# Shaping a minibinder against a bacterial DUF86 domain-containing protein

Our target, the DUF86 domain-containing protein: MTPRTIRAEVVLDKAAWVRAMLGELQRLPLATEEQFLSDHRNPAAAESFLRRALEGLLDLGRHILSKGFGEGVVEYKKVAERLAEHGVITGPSGQRLVEMAGYRNRLVHFYDEPTRQELYEICTKQLADVEGVLDEILAWLRRHPERLDTSL

Our starting minibinder: ELEEILRAARALLRKFARVAARDDEADLRRLLREQRRQKRRRRRYRRRRRRRGGRFDSWRQRLLDADIDEIFDFLDPLFEYRLRRLRRRRRRR

Predicted complex (target, then binder):
């Protein structure tokens, strides 16, 4: 039996994906709320890119829990909690990731969709938090090369 | 050119995966030399870009730069860890 380890290529693919989606969000017309709301396509694009970014980040966390800690966690909020409990991210970052999981769950449920104004607030005030959590995960992995498995 | 460097960096990561599974020191050192070559290639590209004033840097180029940085930052400790392990195993024999 071989110990379970976290796959570096999966980590880097997910990180690149998250950064690309955050980059797309930052290209939206976010200078003012009026500008953002002037075209219905802006909130629609924000919703899509945000969901993809959050899913990428949370799926990366799930991969770490599964391959690094042997935990098959289904719920995104629980992924955030377990990452913090294992010390992969800080407690405050865990709380922020729980909130992000909540936003992602609302984005896929018709009755709970964030308003267009709420999407603007997330895009202007909270994208740095998404990147910050990603950075903490990557920094933790770089400190633990023994946990990274690059084999098939 | 930056896309070519990214492709080379990702290929290096994949080659590392195969070589690390076999614990082949000669292959690991060969890949480390390849990484150093790609880092030099990237530095030359960045120098040329700065001389042109950076006026054509796009958000896509910045994303590619970030991706390449992350791959190299991951590979550095992986090479160090694997080579250290091989040295320890030789000394225990």
């Amino acid at each position: 039996m071989t110990p379970r380890t976290i796959r570096a290529e999966v980590v880097l693919d997910k990180a690149a994906w998250v950064r690309a989606m955050l980059g797309e969000l930052q290209r939206l017309p976010l200078a003012t709320e009026e500008q953002f709301l002037s075209d219905h396509r802006n909130p629609a694009a924000a919703e899509s890119f945000l969901r993809r970014a959050l899913e990428g980040l949370l799926d990366l966390g799930r991969h770490i829990l599964s391959k690094g800690f042997g935990e098959g966690v289904v719920e995104y909020k629980k992924v955030a909690e377990r990452l913090a409990e294992h010390g992969v991210i800080t407690g405050p970052s865990g709380q922020r990731l729980v909130e992000m999981a909540g936003y992602r769950n609302r984005l896929v449920h018709f009755y709970d969709e964030p308003t267009r104004q709420e999407l603007y607030e997330i895009c202007t005030k909270q994208l740095a938090d998404v990147e910050g959590v990603l950075d903490e995960i990557l920094a933790w992995l770089r400190r633990h090369p023994e946990r990274l498995d690059t084999s098939l | 050119e930056l896309e070519e460097i990214l492709r080379a960096a990702r290929a290096l990561l994949r080659k590392f995966a195969r070589v690390a599974a076999r614990d082949d020191e000669a292959d690991l050192r060969r890949l480390l030399r390849e990484q150093r070559r790609q880092k030099r290639r990237r530095r030359r590209y960045r120098r040329r870009r700065r001389r042109r004033g950076g006026r054509f840097d796009s958000w896509r180029q910045r994303l590619l730069d970030a991706d390449i940085d992350e791959i190299f930052d991951f590979l550095d400790p992986l090479f160090e860890y694997r080579l250290r392990r091989l040295r320890r195993r030789r000394r225990r024999r």

The site spans the target's helical residues from Ala8 to Arg27 and from Leu138 to Glu146, plus a loop running to Leu152. The binder faces it with helices 1 and 3.

Every structure and binding effect here is computed, and nothing is measured. Mutations are always in the binder, and each trial is compared with the parent sequence, the best design so far.

## Trial 1: p.Pro77Asp

We begin with p.Pro77Asp, which is predicted to weaken binding sharply. Pro77, in helix 3, rests against the target's Pro145, whereas the variant cannot be placed reliably. A charged carboxylate probably makes a poor neighbour for that nonpolar ring.

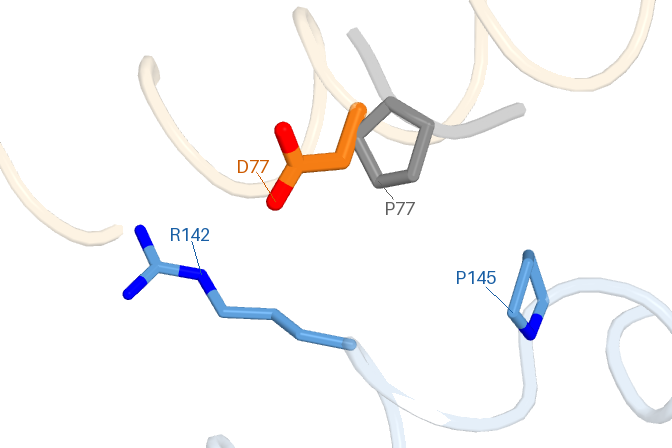
Here p.Pro77Asp appears beside the target's Arg142 and Pro145, with the old side chain gray, the new one orange and target residues blue. Dashes in these pictures mark polar contacts in a single prediction; some don't hold up in repeat predictions, and the text doesn't count them.

## Trial 2: p.Ala17Gly and p.Phe74Leu

With p.Ala17Gly and p.Phe74Leu, predicted binding is far weaker. In the parent, Ala17 of helix 1 meets the target's Thr150, and Phe74 of helix 3 lies among the target's Val11, Leu12, Leu138, Leu141, Arg142 and Leu148. No dependable arrangement survives. Both side chains shrink, and this trial alone cannot separate their effects.

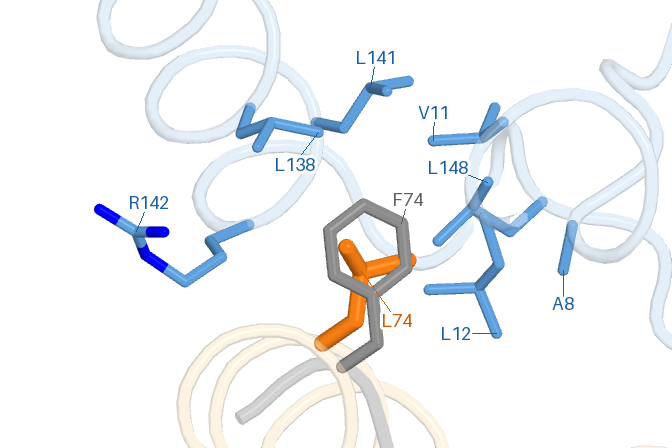
We see p.Phe74Leu among target residues including Leu12, Leu138, Leu141 and Leu148.

## Trial 3: p.Ala20Val

Next, p.Ala20Val leaves predicted binding essentially unchanged. Ala20, in helix 1, only grazes the target's Thr150, and valine finds no lasting partner, although the binder's Leu13 picks up the target's Ala8. Position 20 seems peripheral.

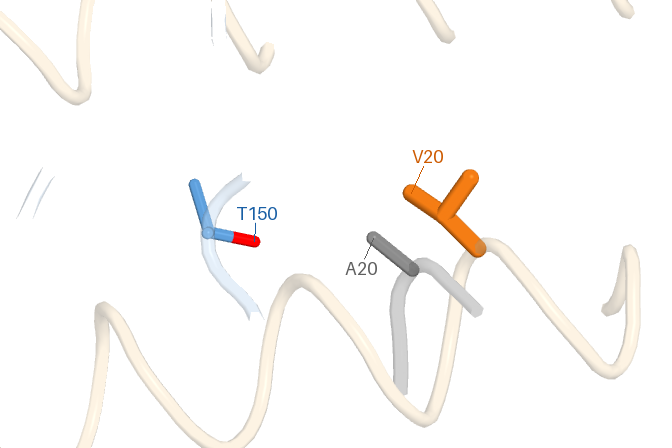
This is p.Ala20Val near the target's Thr150.

## Trial 4: p.Leu13Lys and p.Glu70His

Together, p.Leu13Lys and p.Glu70His are predicted to diminish binding greatly. The parent's Leu13 leans on the target's Glu9 and Leu12. Its Glu70, in helix 3, touches the target's Leu12 and Leu138 and forms salt bridges with Arg19 and Arg142. The variant's placement is uncertain, and either the new charge at 13 or the histidine at 70 could be responsible.

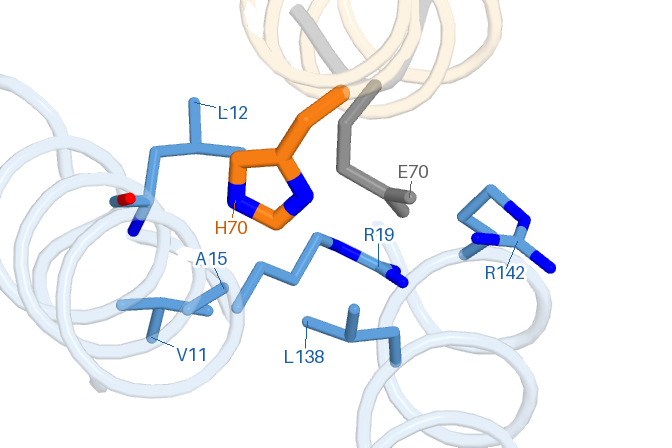
With the variant overlaid on the parent's pose, p.Glu70His appears near the target's Leu12, Arg19, Leu138 and Arg142.

## Trial 5: p.Phe74Leu

On its own, p.Phe74Leu is predicted to strengthen binding. Of the phenylalanine's partners in the target, leucine keeps just Leu12. Meanwhile the binder's Leu13 trades the target's Glu9 for Ala8 and Thr150, and the binder's Ala17 gains a backbone hydrogen bond to Thr150.

Perhaps the smaller side chain lets helix 1 settle against the target's loop. The loss in trial 2 now points to the glycine, alone or in combination. Leu74 joins the parent sequence.

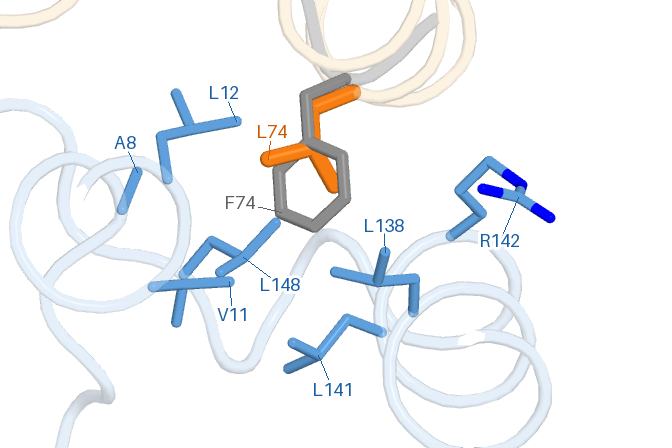
The view shows p.Phe74Leu with the target's Ala8, Val11, Leu12, Leu138, Leu141, Arg142 and Leu148.

## Trial 6: p.Leu13Gln and p.Glu70Leu

For p.Leu13Gln with p.Glu70Leu, predicted binding is much weaker. The parent's Leu13 touches the target's Ala8 and Thr150, hydrogen bonding to the latter through the backbone, while Glu70 pairs with the target's Arg19 and Arg142. The variant has no convincing position. One nonpolar contact turns polar and one polar contact turns nonpolar, so we cannot blame either alone.

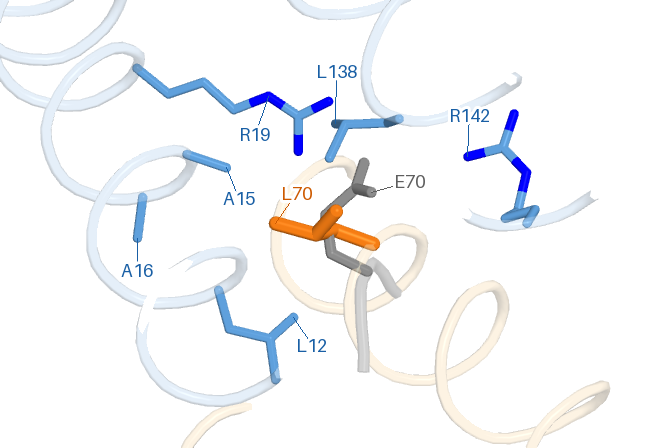
Here p.Glu70Leu is drawn with the target's Leu12, Arg19, Leu138 and Arg142.

## Trial 7: p.Arg10Phe and p.Tyr81Arg

Combining p.Arg10Phe and p.Tyr81Arg is predicted to weaken binding severely. Arg10, in helix 1, forms a salt bridge with the target's Asp13, which phenylalanine cannot do. Tyr81, in helix 3, lies against the target's Pro145 and Glu146, and arginine lacks its ring. Either loss might explain why this variant has no reliable placement.

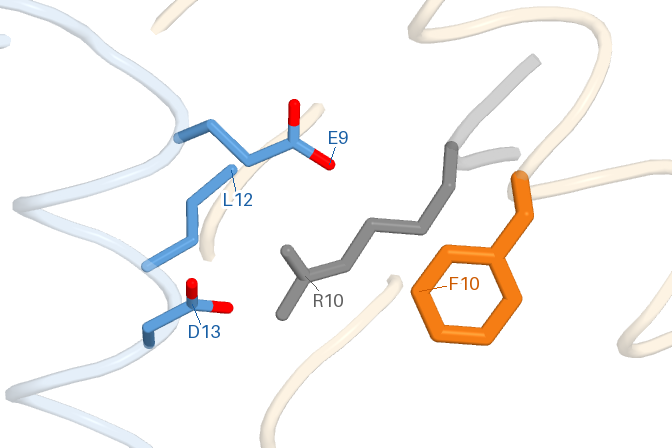
Overlaid on the parent's pose, p.Arg10Phe appears with the target's Glu9, Leu12 and Asp13.

## Trial 8: p.Arg22Ile

The mutation p.Arg22Ile is predicted to diminish binding drastically. Arg22, in helix 1, has no persistent contact with the target, yet the whole arrangement becomes uncertain. The contacts do not explain this; an effect on the binder's own fold is one possibility.

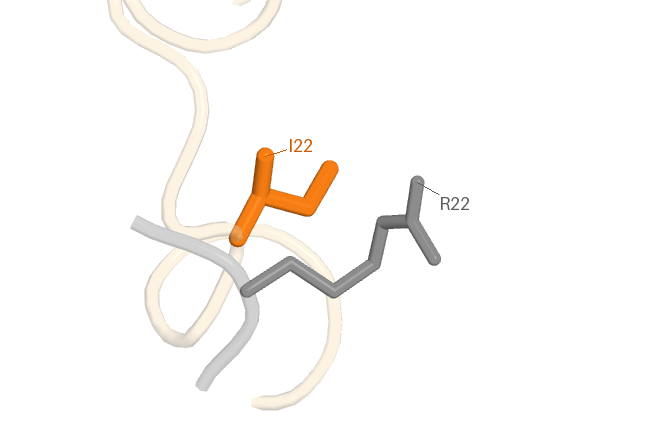
The p.Arg22Ile variant is laid onto the parent's pose, with no target residue close enough to draw.

## Trial 9: p.Leu13Phe

Predicted binding is weaker with p.Leu13Phe. Like leucine, phenylalanine touches the target's Ala8, but it exchanges Thr150 for Leu12. The backbone hydrogen bond from the binder's Ala17 to Thr150 disappears, as do the salt bridges from the binder's Arg10 and Arg14 to the target's Asp13 and Glu9.

The binder's Leu74 and Leu78 gain contacts with the target's loop, apparently too little to compensate. The bulkier ring may nudge helix 1 out of place.

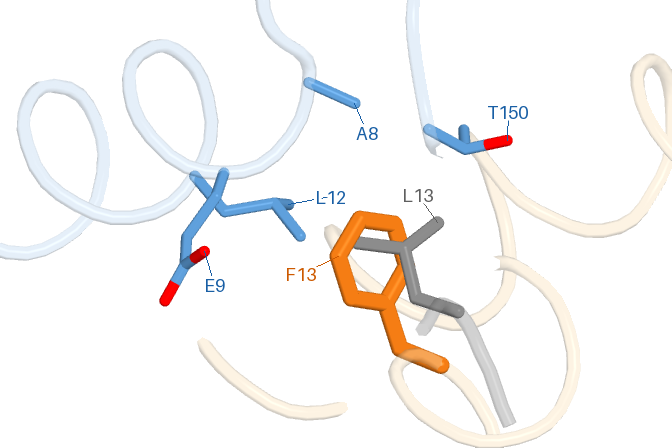
We see p.Leu13Phe beside the target's Ala8, Glu9, Leu12 and Thr150.

## Trial 10: p.Leu78Ala

Now p.Leu78Ala is predicted to weaken binding substantially. Leu78, in helix 3, nestles against the target's Pro145 and Leu148, which alanine can scarcely reach. Despite some new contacts elsewhere, the binder's Leu13 and Ala17 lose interactions with the target's Thr150, and its Arg14 lets go of Leu152. Leucine's nonpolar bulk may help hold that loop against the binder.

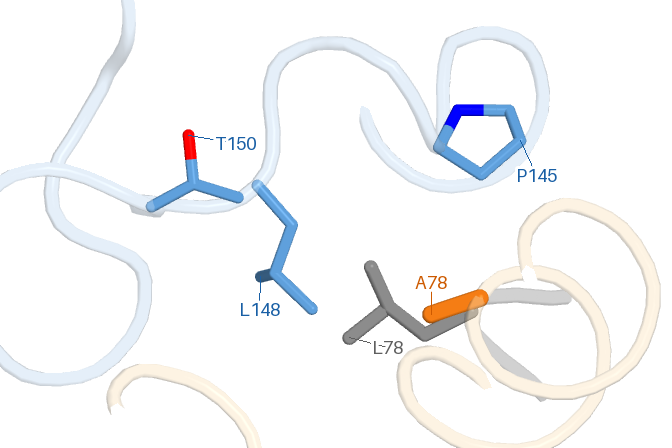
This is p.Leu78Ala with the target's Pro145, Leu148 and Thr150.

## Trial 11: p.Arg14Lys and p.Leu78Lys

The pair p.Arg14Lys and p.Leu78Lys makes predicted binding far weaker. The parent's Arg14, in helix 1, forms a salt bridge with the target's Glu9 and touches Leu152; the variant cannot be positioned with confidence. Lysine preserves the charge at 14 but introduces one at 78, facing the target's Pro145 and Leu148. That makes 78 the likelier cause, though neither mutation is isolated.

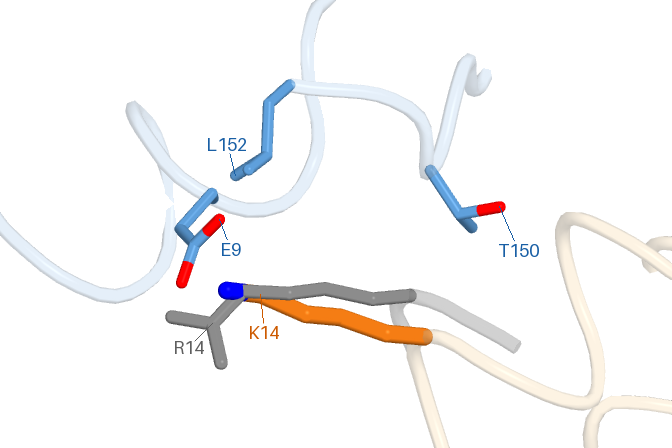
On the parent's pose, p.Arg14Lys is shown near the target's Glu9, Thr150 and Leu152.

## Trial 12: p.Trp59Pro

With p.Trp59Pro, predicted binding is markedly weaker. Trp59, early in helix 3, lies across the target's Glu24 and Arg27. Proline holds neither, and the hydrogen bond between the binder's Ala17 and the target's Thr150 also goes. Losing the broad indole surface probably matters, and proline may disturb the helix too.

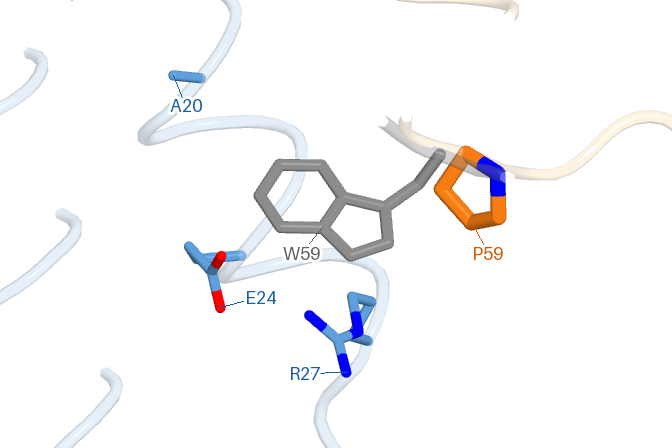
Here p.Trp59Pro appears with the target's Ala20, Glu24 and Arg27.

## Trial 13: p.Ser58Asp and p.Glu70Thr

Together, p.Ser58Asp and p.Glu70Thr are predicted to boost binding. Position 58, in a binder loop, has no lasting target contact before or after. At 70, threonine gives up the salt bridges but hydrogen bonds to the target's Arg19 and touches Leu12 and Leu138. The target's Leu12 also gains the binder's Arg10 and Leu13 while losing Leu74, and the binder's Ala66 reaches Arg19.

Threonine's hydroxyl and methyl may suit this mixed surface, while aspartate might stabilize the start of helix 3. We cannot divide the credit, and both carry forward.

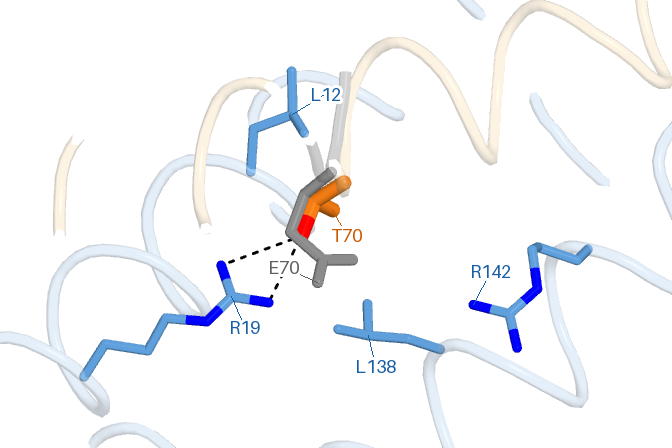
The view shows p.Glu70Thr among the target's Leu12, Arg19, Leu138 and Arg142.

## Trial 14: p.Pro77Ala

Predicted binding is stronger with p.Pro77Ala. Alanine touches the target's Arg142 and Pro145, just as proline does in the parent, and the binder's Leu74 loses the target's Leu148. Contacts therefore do not explain the gain. Alanine plausibly steadies helix 3 by restoring a backbone hydrogen bond donor, without the charge that aspartate brings. Ala77 enters the parent sequence.

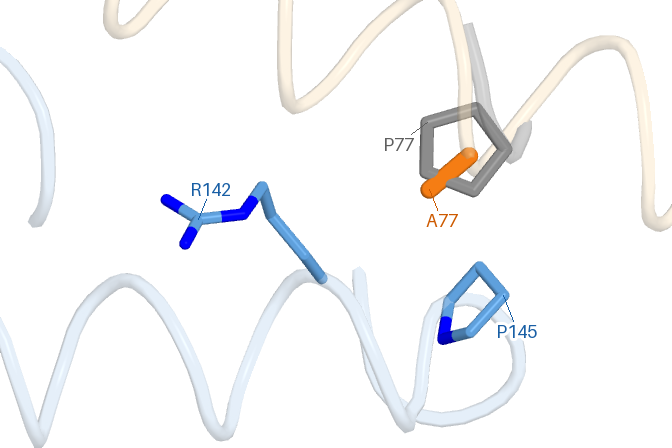
We see p.Pro77Ala beside the target's Arg142 and Pro145.

## Trial 15: p.Leu63Ala

The mutation p.Leu63Ala makes little difference to predicted binding. Leu63, in helix 3, rests on the target's Arg19, which alanine merely brushes. The binder's Trp59 and Leu74 pick up the target's Glu24 and Arg142, respectively, perhaps offsetting the loss. The parent keeps leucine.

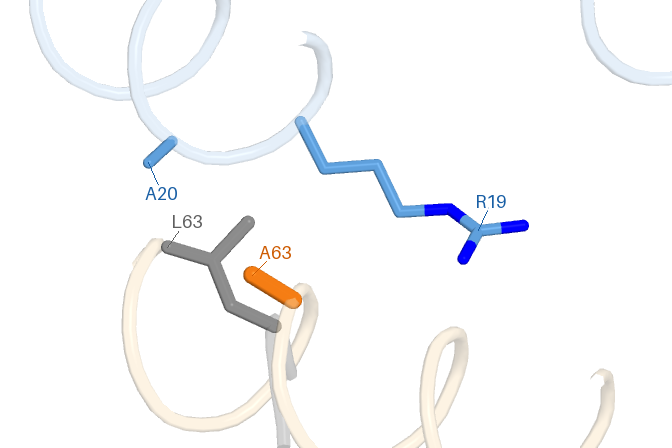
This is p.Leu63Ala near the target's Arg19 and Ala20.

## Trial 16: p.Ala26Arg

Predicted binding stays about level with p.Ala26Arg. Neither side chain at this helix 2 position engages the target consistently. The binder's Arg60 no longer sits near the target's like-charged Arg27, but this brings no evident benefit, and the parent stands.

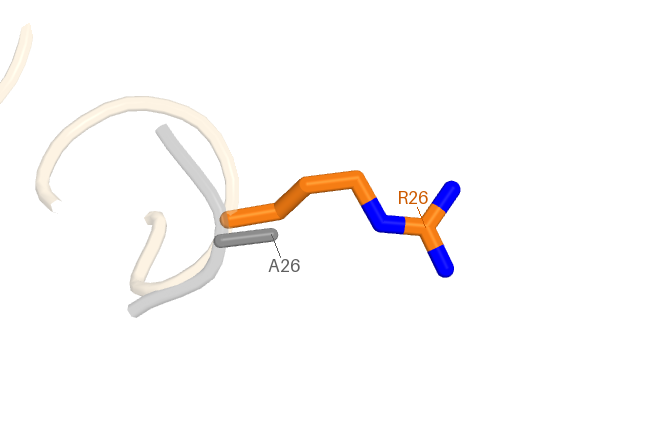
Here p.Ala26Arg appears with no target residue near enough to draw.

## Trial 17: p.Trp59Pro and p.Tyr81Leu

Pairing p.Trp59Pro with p.Tyr81Leu is predicted to diminish binding heavily. The parent's Trp59 covers the target's Gly23 and Arg27, and its Tyr81 covers Pro145 and Glu146. Without these rings, no trustworthy arrangement emerges. Since the proline is already costly alone in trial 12, we learn little about Leu81.

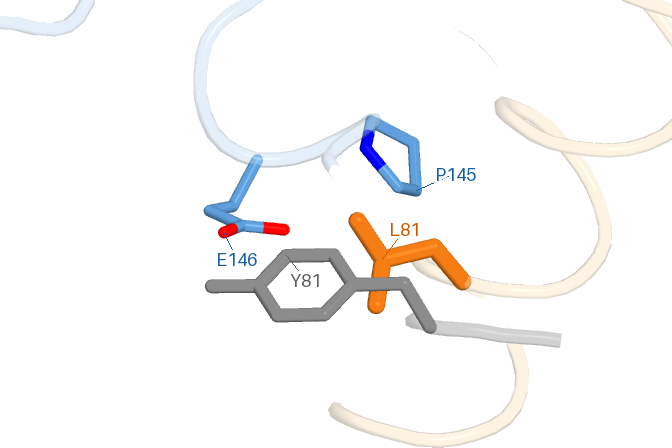
The view shows p.Tyr81Leu beside the target's Pro145 and Glu146.

## The resulting design

The best design comes from trial 14: ELEEILRAARALLRKFARVAARDDEADLRRLLREQRRQKRRRRRYRRRRRRRGGRFDDWRQRLLDADIDTIFDLLDALFEYRLRRLRRRRRRR

It carries p.Ser58Asp, p.Glu70Thr, p.Phe74Leu and p.Pro77Ala. Its predicted binding is far stronger than the starting design's, and its interface is modelled with confidence.

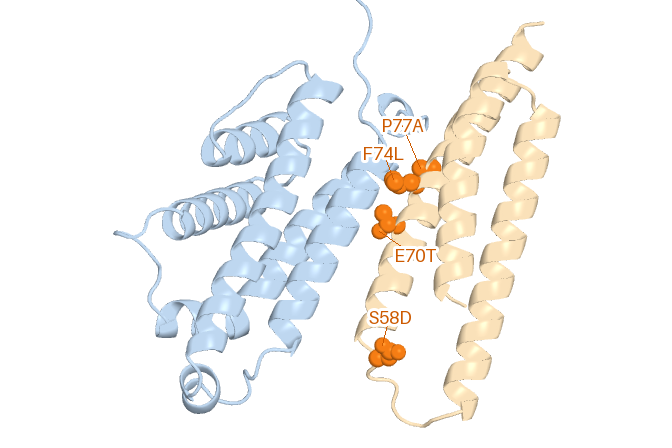
The whole final complex shows the target in pale blue and the binder in pale orange, with side chains that differ from the start as orange spheres.

## What this target wants

On the binder's helix 1, the predictions favor leucine at 13 and alanine at 17, which meet the target's Thr150 and form backbone hydrogen bonds with it. Arginines at 10 and 14 complement the target's acidic Glu9 and Asp13, though neither is tested alone.

On helix 3, they favor tryptophan at 59 against the target's Arg27, leucine over phenylalanine at 74, alanine at 77, and leucine at 78 against the target's Pro145 and Leu148, with Tyr81 retained alongside. Threonine at 70, supported only together with Asp58, hydrogen bonds to the target's Arg19. The binder's Asp67 and Asp73 supply salt bridges to the target's Arg19 and Arg142, respectively.

The predictions disfavor phenylalanine at 13, proline at 59, aspartate at 77, alanine at 78 and isoleucine at 22, and they cast suspicion on glycine at 17. Positions 20, 26 and 63 tolerate the replacements tried. Overall, they favor side chains sized to let both helices sit against the target together.